# Nanobody design against Cellvibrionales BolA

The target was the cell division protein BolA from Cellvibrionales, or possibly one domain of it. Its site combined a helical face with the exposed edge of a neighbouring strand.

Target sequence: MSIDEIRALLELRFPATYIDVKYIGNQYLITVVDDKFVGKKPVQRQQLVYSALKQAIMCGTIHAVQIKTFSKNEWQQYTSNMG

Starting nanobody (VHH): QVQLVESGGGLVQPGGSLRLSCAASGSISSFSIMGWYRQAPGKQRELVAHIDSSGTTIYADSVKGRFTISRDNAKNTVYLQMNSLKPEDTAVYYCNEGRFKYSPRDGNTFVITVSWGQGTQVTVSS

Computed backbone of the complex, before any changes:
Amino acid sequence: MSIDEIRALLELRFPATYIDVKYIGNQYLITVVDDKFVGKKPVQRQQLVYSALKQAIMCGTIHAVQIKTFSKNEWQQYTSNMG
Amino acid sequence: QVQLVESGGGLVQPGGSLRLSCAASGSISSFSIMGWYRQAPGKQRELVAHIDSSGTTIYADSVKGRFTISRDNAKNTVYLQMNSLKPEDTAVYYCNEGRFKYSPRDGNTFVITVSWGQGTQVTVSS
Repeated sequence: MSIDEIRALLELRFPATYIDVKYIGNQYLITVVDDKFVGKKPVQRQQLVYSALKQAIMCGTIHAVQIKTFSKNEWQQYTSNMG
Repeated sequence: QVQLVESGGGLVQPGGSLRLSCAASGSISSFSIMGWYRQAPGKQRELVAHIDSSGTTIYADSVKGRFTISRDNAKNTVYLQMNSLKPEDTAVYYCNEGRFKYSPRDGNTFVITVSWGQGTQVTVSS
């Protein structure tokens, strides 16, 4: 499964938001910015992302993935701190 | 690395019940999502149910009201109680673990590692 296909799976669940998908060092690196994460504890965010990637998991493409999750406000703070 | 072993499959008549178990050889992470999937001959593997570490569950529409997923973290085991079984439920049932680990350098970052069991056959036939 390609990077573009993984991005498409994420866009079905998170359609109005920033999504970045990279493959570096034998690991997928994914950033999802979506206000569905507002008020969600880390476990709830994990479940949302895991559900969105279930087809990639079922086909065996994903063995390990690094994920960053943000609300829009969290993303603005995160990018401001980066400088 | 966790090894997952499914058990409890078998042959059952329509309307019957089975309880599947998935035993982990190592500790199940307190930051994990455990799941059951199934694959019928000639079909794609499909989600049956997920359960996270807090006990929150998700079910496929086709099994809602009939199947119940549960976990016992002390026993490192996940269960699937299957009631009102139909011939359409015939498949190999697979357990998996999506294990989450937070990066010590970044509080918003986590890694997901996925492990699969070998599967257990469930056959629903008169």

All structures and binding outcomes here were predicted by computer, and none was measured. Residues are numbered sequentially along each chain, without an antibody numbering scheme.

In the starting model, the binder's CDR3 paired its backbone with the target stretch from H63 to T69 and laid side chains against target P42, Q46, Y50 and I57. Each candidate was made from, and compared with, the parent, meaning the best design up to that point. Changes always refer to the binder.

## CDR3 between helix and strand

Candidate 1 carried H50->N in CDR2 and F100->Y in CDR3, and was predicted to bind more weakly. In the parent, binder H50 had only grazed target Y50, while F100 rested on target Q46 and Y50. The added hydroxyl may have suited that spot poorly, but the candidate could not be placed reliably on the target.

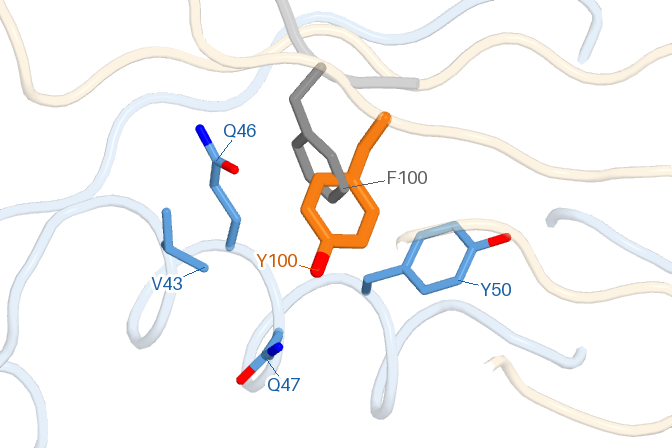
F100->Y near target Q46 and Y50, with the old side chain in gray, the new one in orange and target residues in blue. Here and below, any dashes link polar atoms that lie close in one sampled model; the description keeps to bonds found in a majority of the models.

Candidate 2 combined E97->W, F100->A, Y102->M and I112->E, all in CDR3, and computed binding went down. Binder E97 had made no lasting contact, but the two lost rings had covered target P42, Q46 and Y50. I112 had lain against target Y50, V65 and I67, a greasy patch where a charge would probably be costly. No dependable model of the complex emerged.

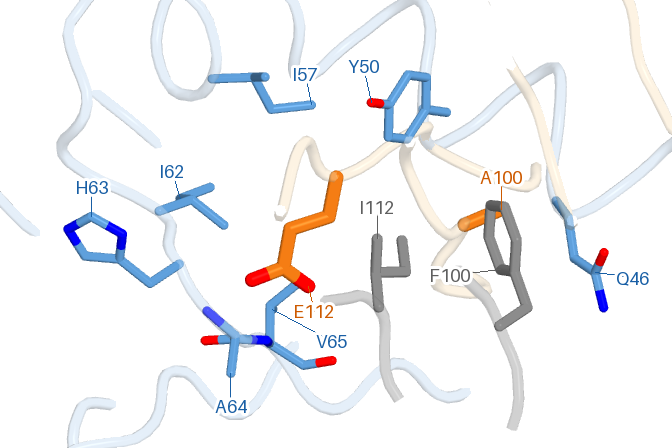
I112->E and F100->A, overlaid on the parent's pose, near target Q46, Y50 and V65.

With T56->V in CDR2 and V111->G in CDR3, candidate 3 was predicted to bind worse. Binder T56 had been clear of the target, whereas V111 had leaned on target Q66. Glycine removes that side chain and could loosen the paired strand, although the uncertain pose left this unconfirmed.

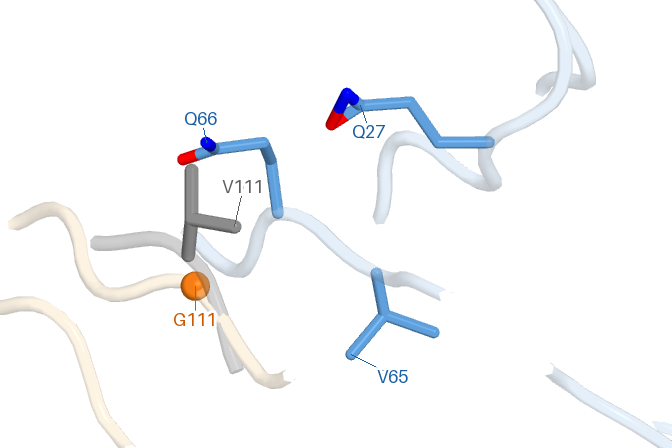
V111->G beside target V65 and Q66.

Candidate 4 brought together S53->F in CDR2 and Y102->H, F110->N and V114->T in CDR3, and the set was expected to hurt. Binder S53 had no regular partner, but Y102 had hydrogen-bonded to target Q46, F110 had covered target Q46 and I67, and V114 had met target I57. More polar side chains plausibly weakened this packing, though the new arrangement was unresolved.

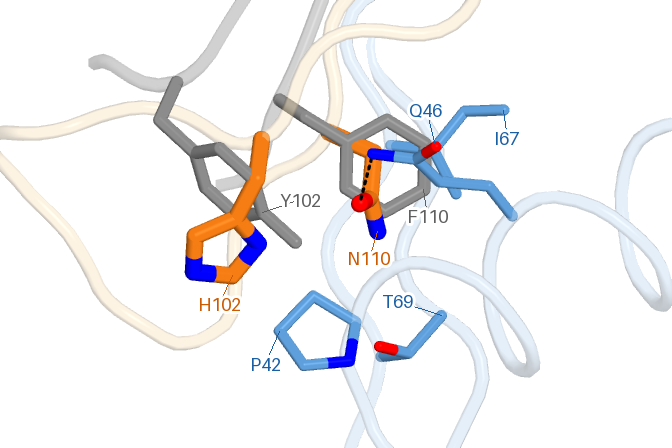
F110->N and Y102->H near target P42, Q46 and I67.

## Along the strand edge

In candidate 5, T113->L and V114->H in CDR3 made the modelled interface deteriorate. Binder T113 had only brushed target H63 and A64, while V114 had touched target I57 and shared a backbone hydrogen bond with target H63. A polar ring may fit there less well than valine, but no trustworthy pose was available to check.

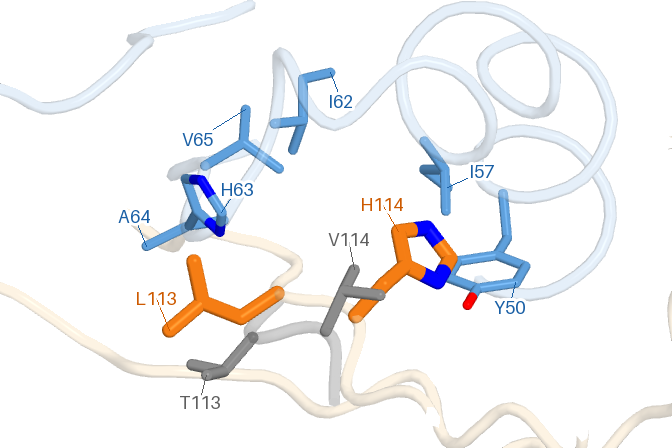
V114->H and T113->L, overlaid on the parent's pose, near target I57, H63 and A64.

Candidate 6 had D52->T and S53->T in CDR2, with F100->H and Y102->F in CDR3, and was predicted to bind more weakly. The CDR2 pair had contributed only a glancing contact with target Q47. Histidine offers target Y50 a less hydrophobic ring, and phenylalanine lacks the hydroxyl available for bonding to target Q46. Either could have mattered, but the docking was too uncertain to tell.

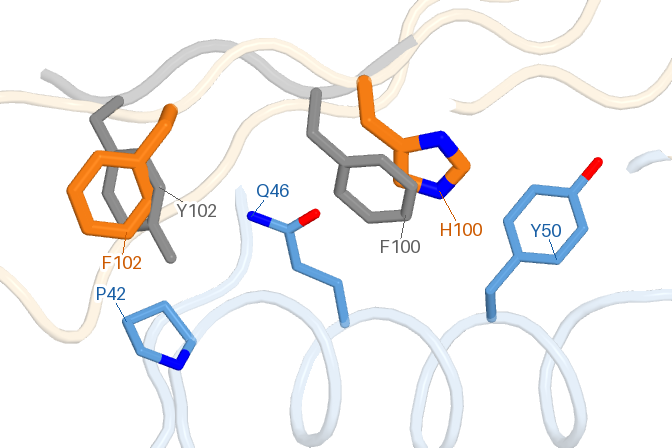
F100->H and Y102->F beside target P42, Q46 and Y50.

For candidate 7, with Y102->N, T109->W and F110->T in CDR3, computed binding fell. Binder T109 had rested on target Q66 and K68 and hydrogen-bonded to the latter. Shrinking the other two residues probably uncovered target P42, Q46 and I67, although this complex also lacked a reliable model.

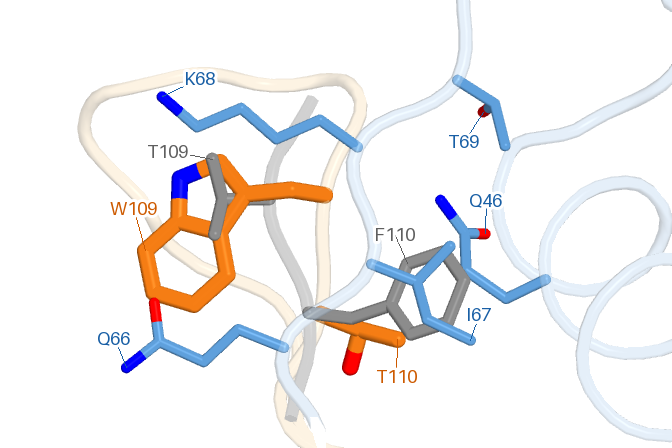
F110->T and T109->W along target Q66, I67 and K68.

Candidate 8 introduced G98->I and G107->P in CDR3 and was predicted to bind far more tightly. Binder G98 had hardly reached target Y50, but isoleucine packed against both target Y50 and I57, apparently filling a hydrophobic gap. Position 107 went from no steady contact to a light touch on target P42, and proline may have stiffened the loop. Binder F110 also reached target V49, and N108 gained a hydrogen bond to target E74. Neither change was tested alone, and both went into the new parent.

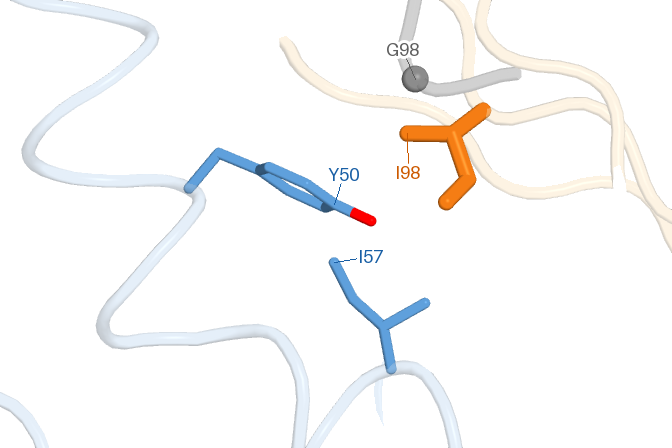
G98->I beside target Y50 and I57.

Candidate 9 added K101->Y, V111->T and T113->E in CDR3, and the modelled interface improved. Binder position 101 stayed off the target, 111 eased from packing on target Q66 to grazing it, and 113 still only skimmed target H63 and A64. Binder N108 moved onto target R45, rearranged its bonding to T69 and left F70 and E74. These contacts did not clearly explain the gain. All three changes were carried forward in the new parent.

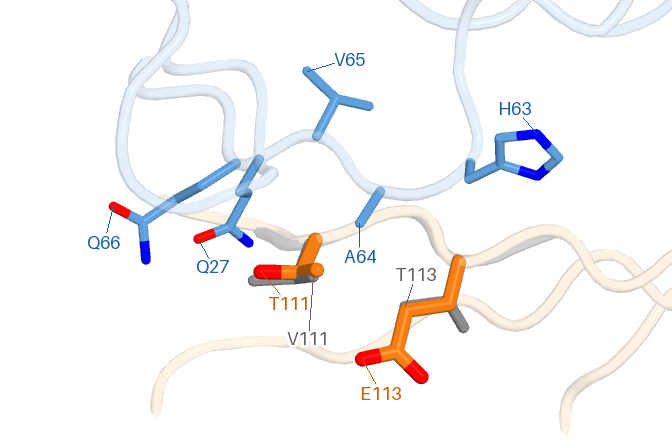
V111->T and T113->E near target H63, A64, V65 and Q66.

## The surface around target Q46

Candidate 10, with I98->W, Y102->F, T111->F and E113->Q in CDR3, was predicted to bind much worse. Binder W98 kept the isoleucine's contacts and added target K54, F111 settled on target Q66, and Q113 remained marginal. F102 stayed on target P42 and V43 but lost both the packing and the hydrogen bond with target Q46, while binder T109 left target K68. The added bulk evidently did not make up for the losses.

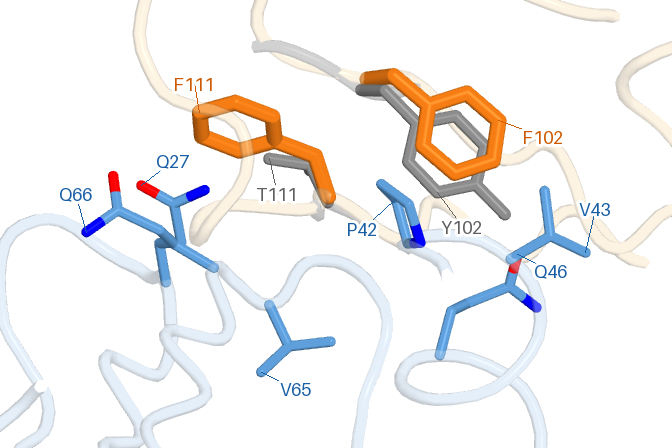
Y102->F and T111->F near target P42, V43, Q46 and Q66.

Candidate 11 paired F110->G with V114->I in CDR3, and computed binding dropped sharply. Glycine kept the backbone hydrogen bond to target I67 but gave up the ring's packing on target Q46, V49 and I67. Binder Y102 also lost its hold on target Q46. Since I114 kept the valine's contacts and added target I62, the missing ring was the likelier cause.

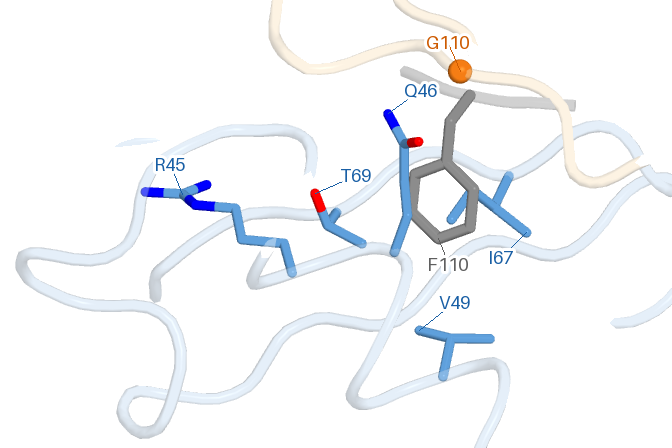
F110->G near target Q46, V49 and I67.

The CDR3 changes T109->W and F110->S in candidate 12 were expected to hurt. Tryptophan met the same target residues as threonine had, Q66 and K68. Serine kept the backbone pairing and gained a hydrogen bond to target Q46, but no longer packed against target V49 or I67. A small polar group seemed a poor substitute for that hydrophobic cover.

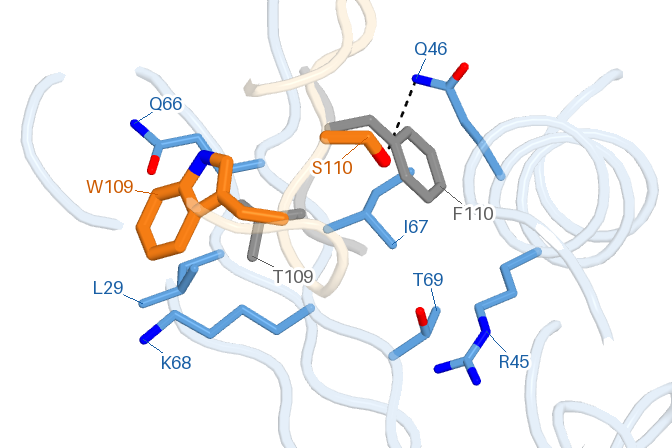
F110->S and T109->W near target Q46, Q66, I67 and K68.

Candidate 13 carried N108->I, F110->R and T111->P in CDR3 and was predicted to bind more weakly. Binder I108 shifted from target R45 to K68, F70 and Y78, losing its backbone bonds to target T69. R110 lay on target P42 and Q46 and no longer covered V49 or I67. P111 gained a backbone hydrogen bond to target Q46, but binder Y102 lost target P42 and Q46. The loop appeared to have been reseated less favorably.

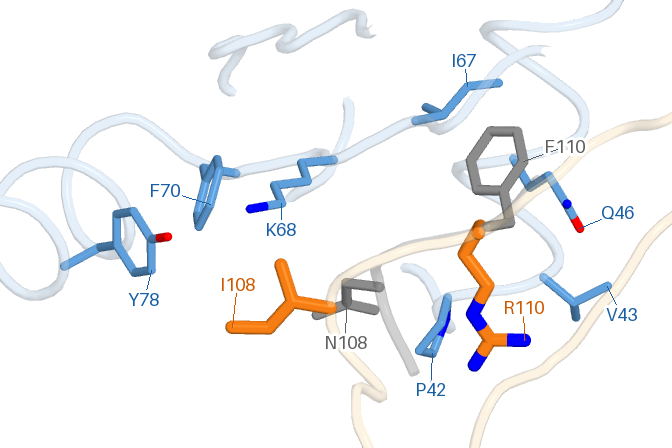
F110->R and N108->I among target P42, Q46, K68, F70 and Y78.

## From target Y50 and I57 to P42

With I98->L, F100->R, T111->F and V114->K in CDR3, candidate 14 was predicted to bind worse. Binder L98 retained target I57 but lost Y50, suggesting that shape mattered as well as hydrophobicity. R100 kept target Y50 but lost Q46, and binder Y102's hydrogen bond to that glutamine disappeared. F111 packed on target Q66 and K114 bonded to the backbone of target I57, yet these gains apparently fell short.

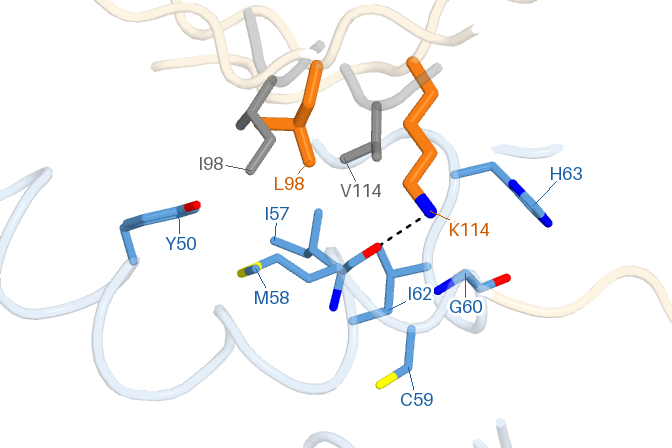
V114->K and I98->L near target Y50, I57 and H63.

Candidate 15 combined S54->G in CDR2 with I98->T, Y102->L and V114->I in CDR3, and the modelled interface deteriorated greatly. Binder position 54 remained out of contact, and I114 again added target I62. T98 lost target I57, L102 kept only target P42, and binder I112 came away from target Y50. Thinner coverage across the helical face was a plausible explanation.

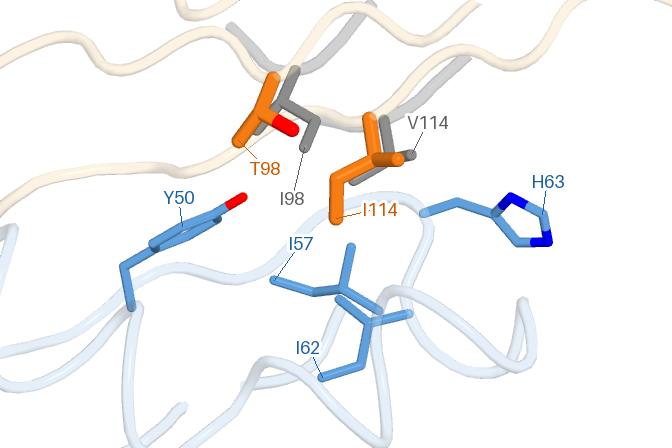
V114->I and I98->T near target Y50, I57 and I62.

For candidate 16, carrying F100->Y and I112->Y in CDR3, computed binding went down steeply. Binder Y112 kept the isoleucine's contacts, reached target I57 and made hydrogen bonds to target Q46. However, Y100 lost target Y50, binder Y102 lost its hydrogen bond to target Q46, and binder V114 and W116 left target I57 and M58 respectively. The larger residue at 112 may have made its contacts by crowding out its neighbours.

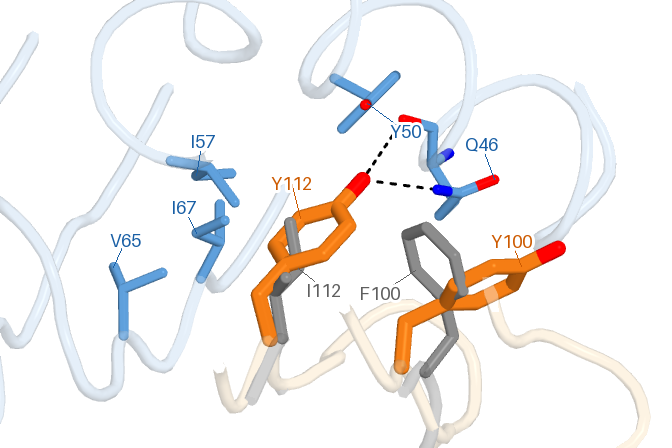
I112->Y and F100->Y around target Q46, Y50, V65 and I67.

Candidate 17 had Y102->Q, N108->L, T109->N and V114->L in CDR3 and was predicted to bind far more weakly. Binder L108 and N109 preserved their predecessors' contacts. Q102, though capable of hydrogen bonding, held only target P42 and lost V43 and Q46. L114 stopped packing on target H63, and binder W116 left target M58. Polarity alone seemingly could not replace the ring at 102, though the other changes may have contributed.

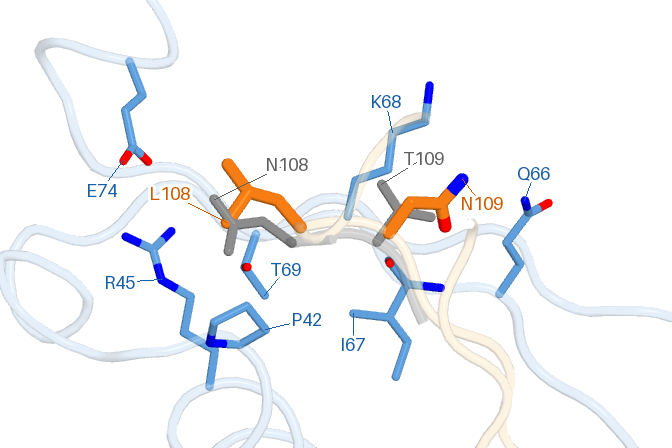
N108->L and T109->N near target R45, Q66, K68 and T69.

Candidate 18 made S29->A and M34->R in CDR1, D52->T in CDR2 and Y102->W in CDR3, and was predicted to bind better. The first three positions had no steady target contact before or after. Like tyrosine, W102 covered target P42, V43 and Q46, but it hydrogen-bonded to the backbone of target P42 instead of to Q46. A broad ring with a donor NH plausibly suited this spot, although indirect effects of the other changes remained possible. All four were kept.

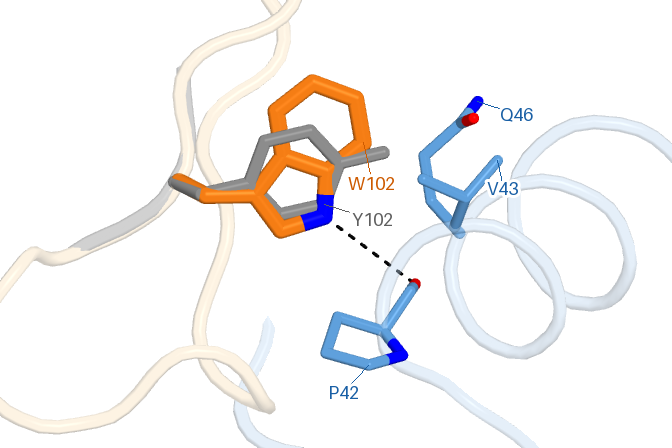
Y102->W against target P42, V43 and Q46.

## The resulting complex

Candidate 18 was the best design overall, carrying the changes from candidates 8 and 9 along with its own. It was predicted to bind far better than the starting nanobody, and its interface was modelled with confidence.

Final sequence: QVQLVESGGGLVQPGGSLRLSCAASGSIASFSIRGWYRQAPGKQRELVAHITSSGTTIYADSVKGRFTISRDNAKNTVYLQMNSLKPEDTAVYYCNEIRFYWSPRDPNTFTIEVSWGQGTQVTVSS

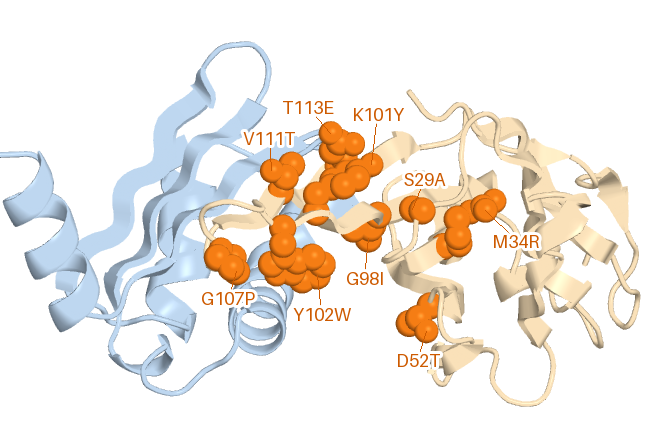
The whole final complex, with the target in pale blue, the binder in pale orange and side chains that differ from the start as orange spheres.

## What this target wants from a binder

The predictions favored a CDR3 that paired with the target's strand edge while covering the helical face with well-fitting hydrophobic side chains. Binder positions 108, 110, 112 and 114 made backbone hydrogen bonds to target T69, I67, V65 and H63 respectively. Because every candidate had several changes, the preferences at single positions are inferences.

Around target Y50 and I57, the models favored branched aliphatic residues: isoleucine at binder positions 98 and 112, and valine at 114. Phenylalanine suited 100, over target Q46 and Y50, and 110, over target Q46, V49 and I67. Position 102 did best with a large aromatic able to donate a hydrogen bond, tryptophan or tyrosine. Proline at 107 sat against target P42, while binder I33 supported target Y50 and framework residues Y37 and W116 covered target M58. Positions 111 and 113 made little contact and accepted polar residues.

The predictions argued against small or polar replacements for F110, against losing either the ring or the donor at 102, and against extra bulk at 98 or 112. New contacts did not go with better computed binding when established ones on the helical face were lost in exchange.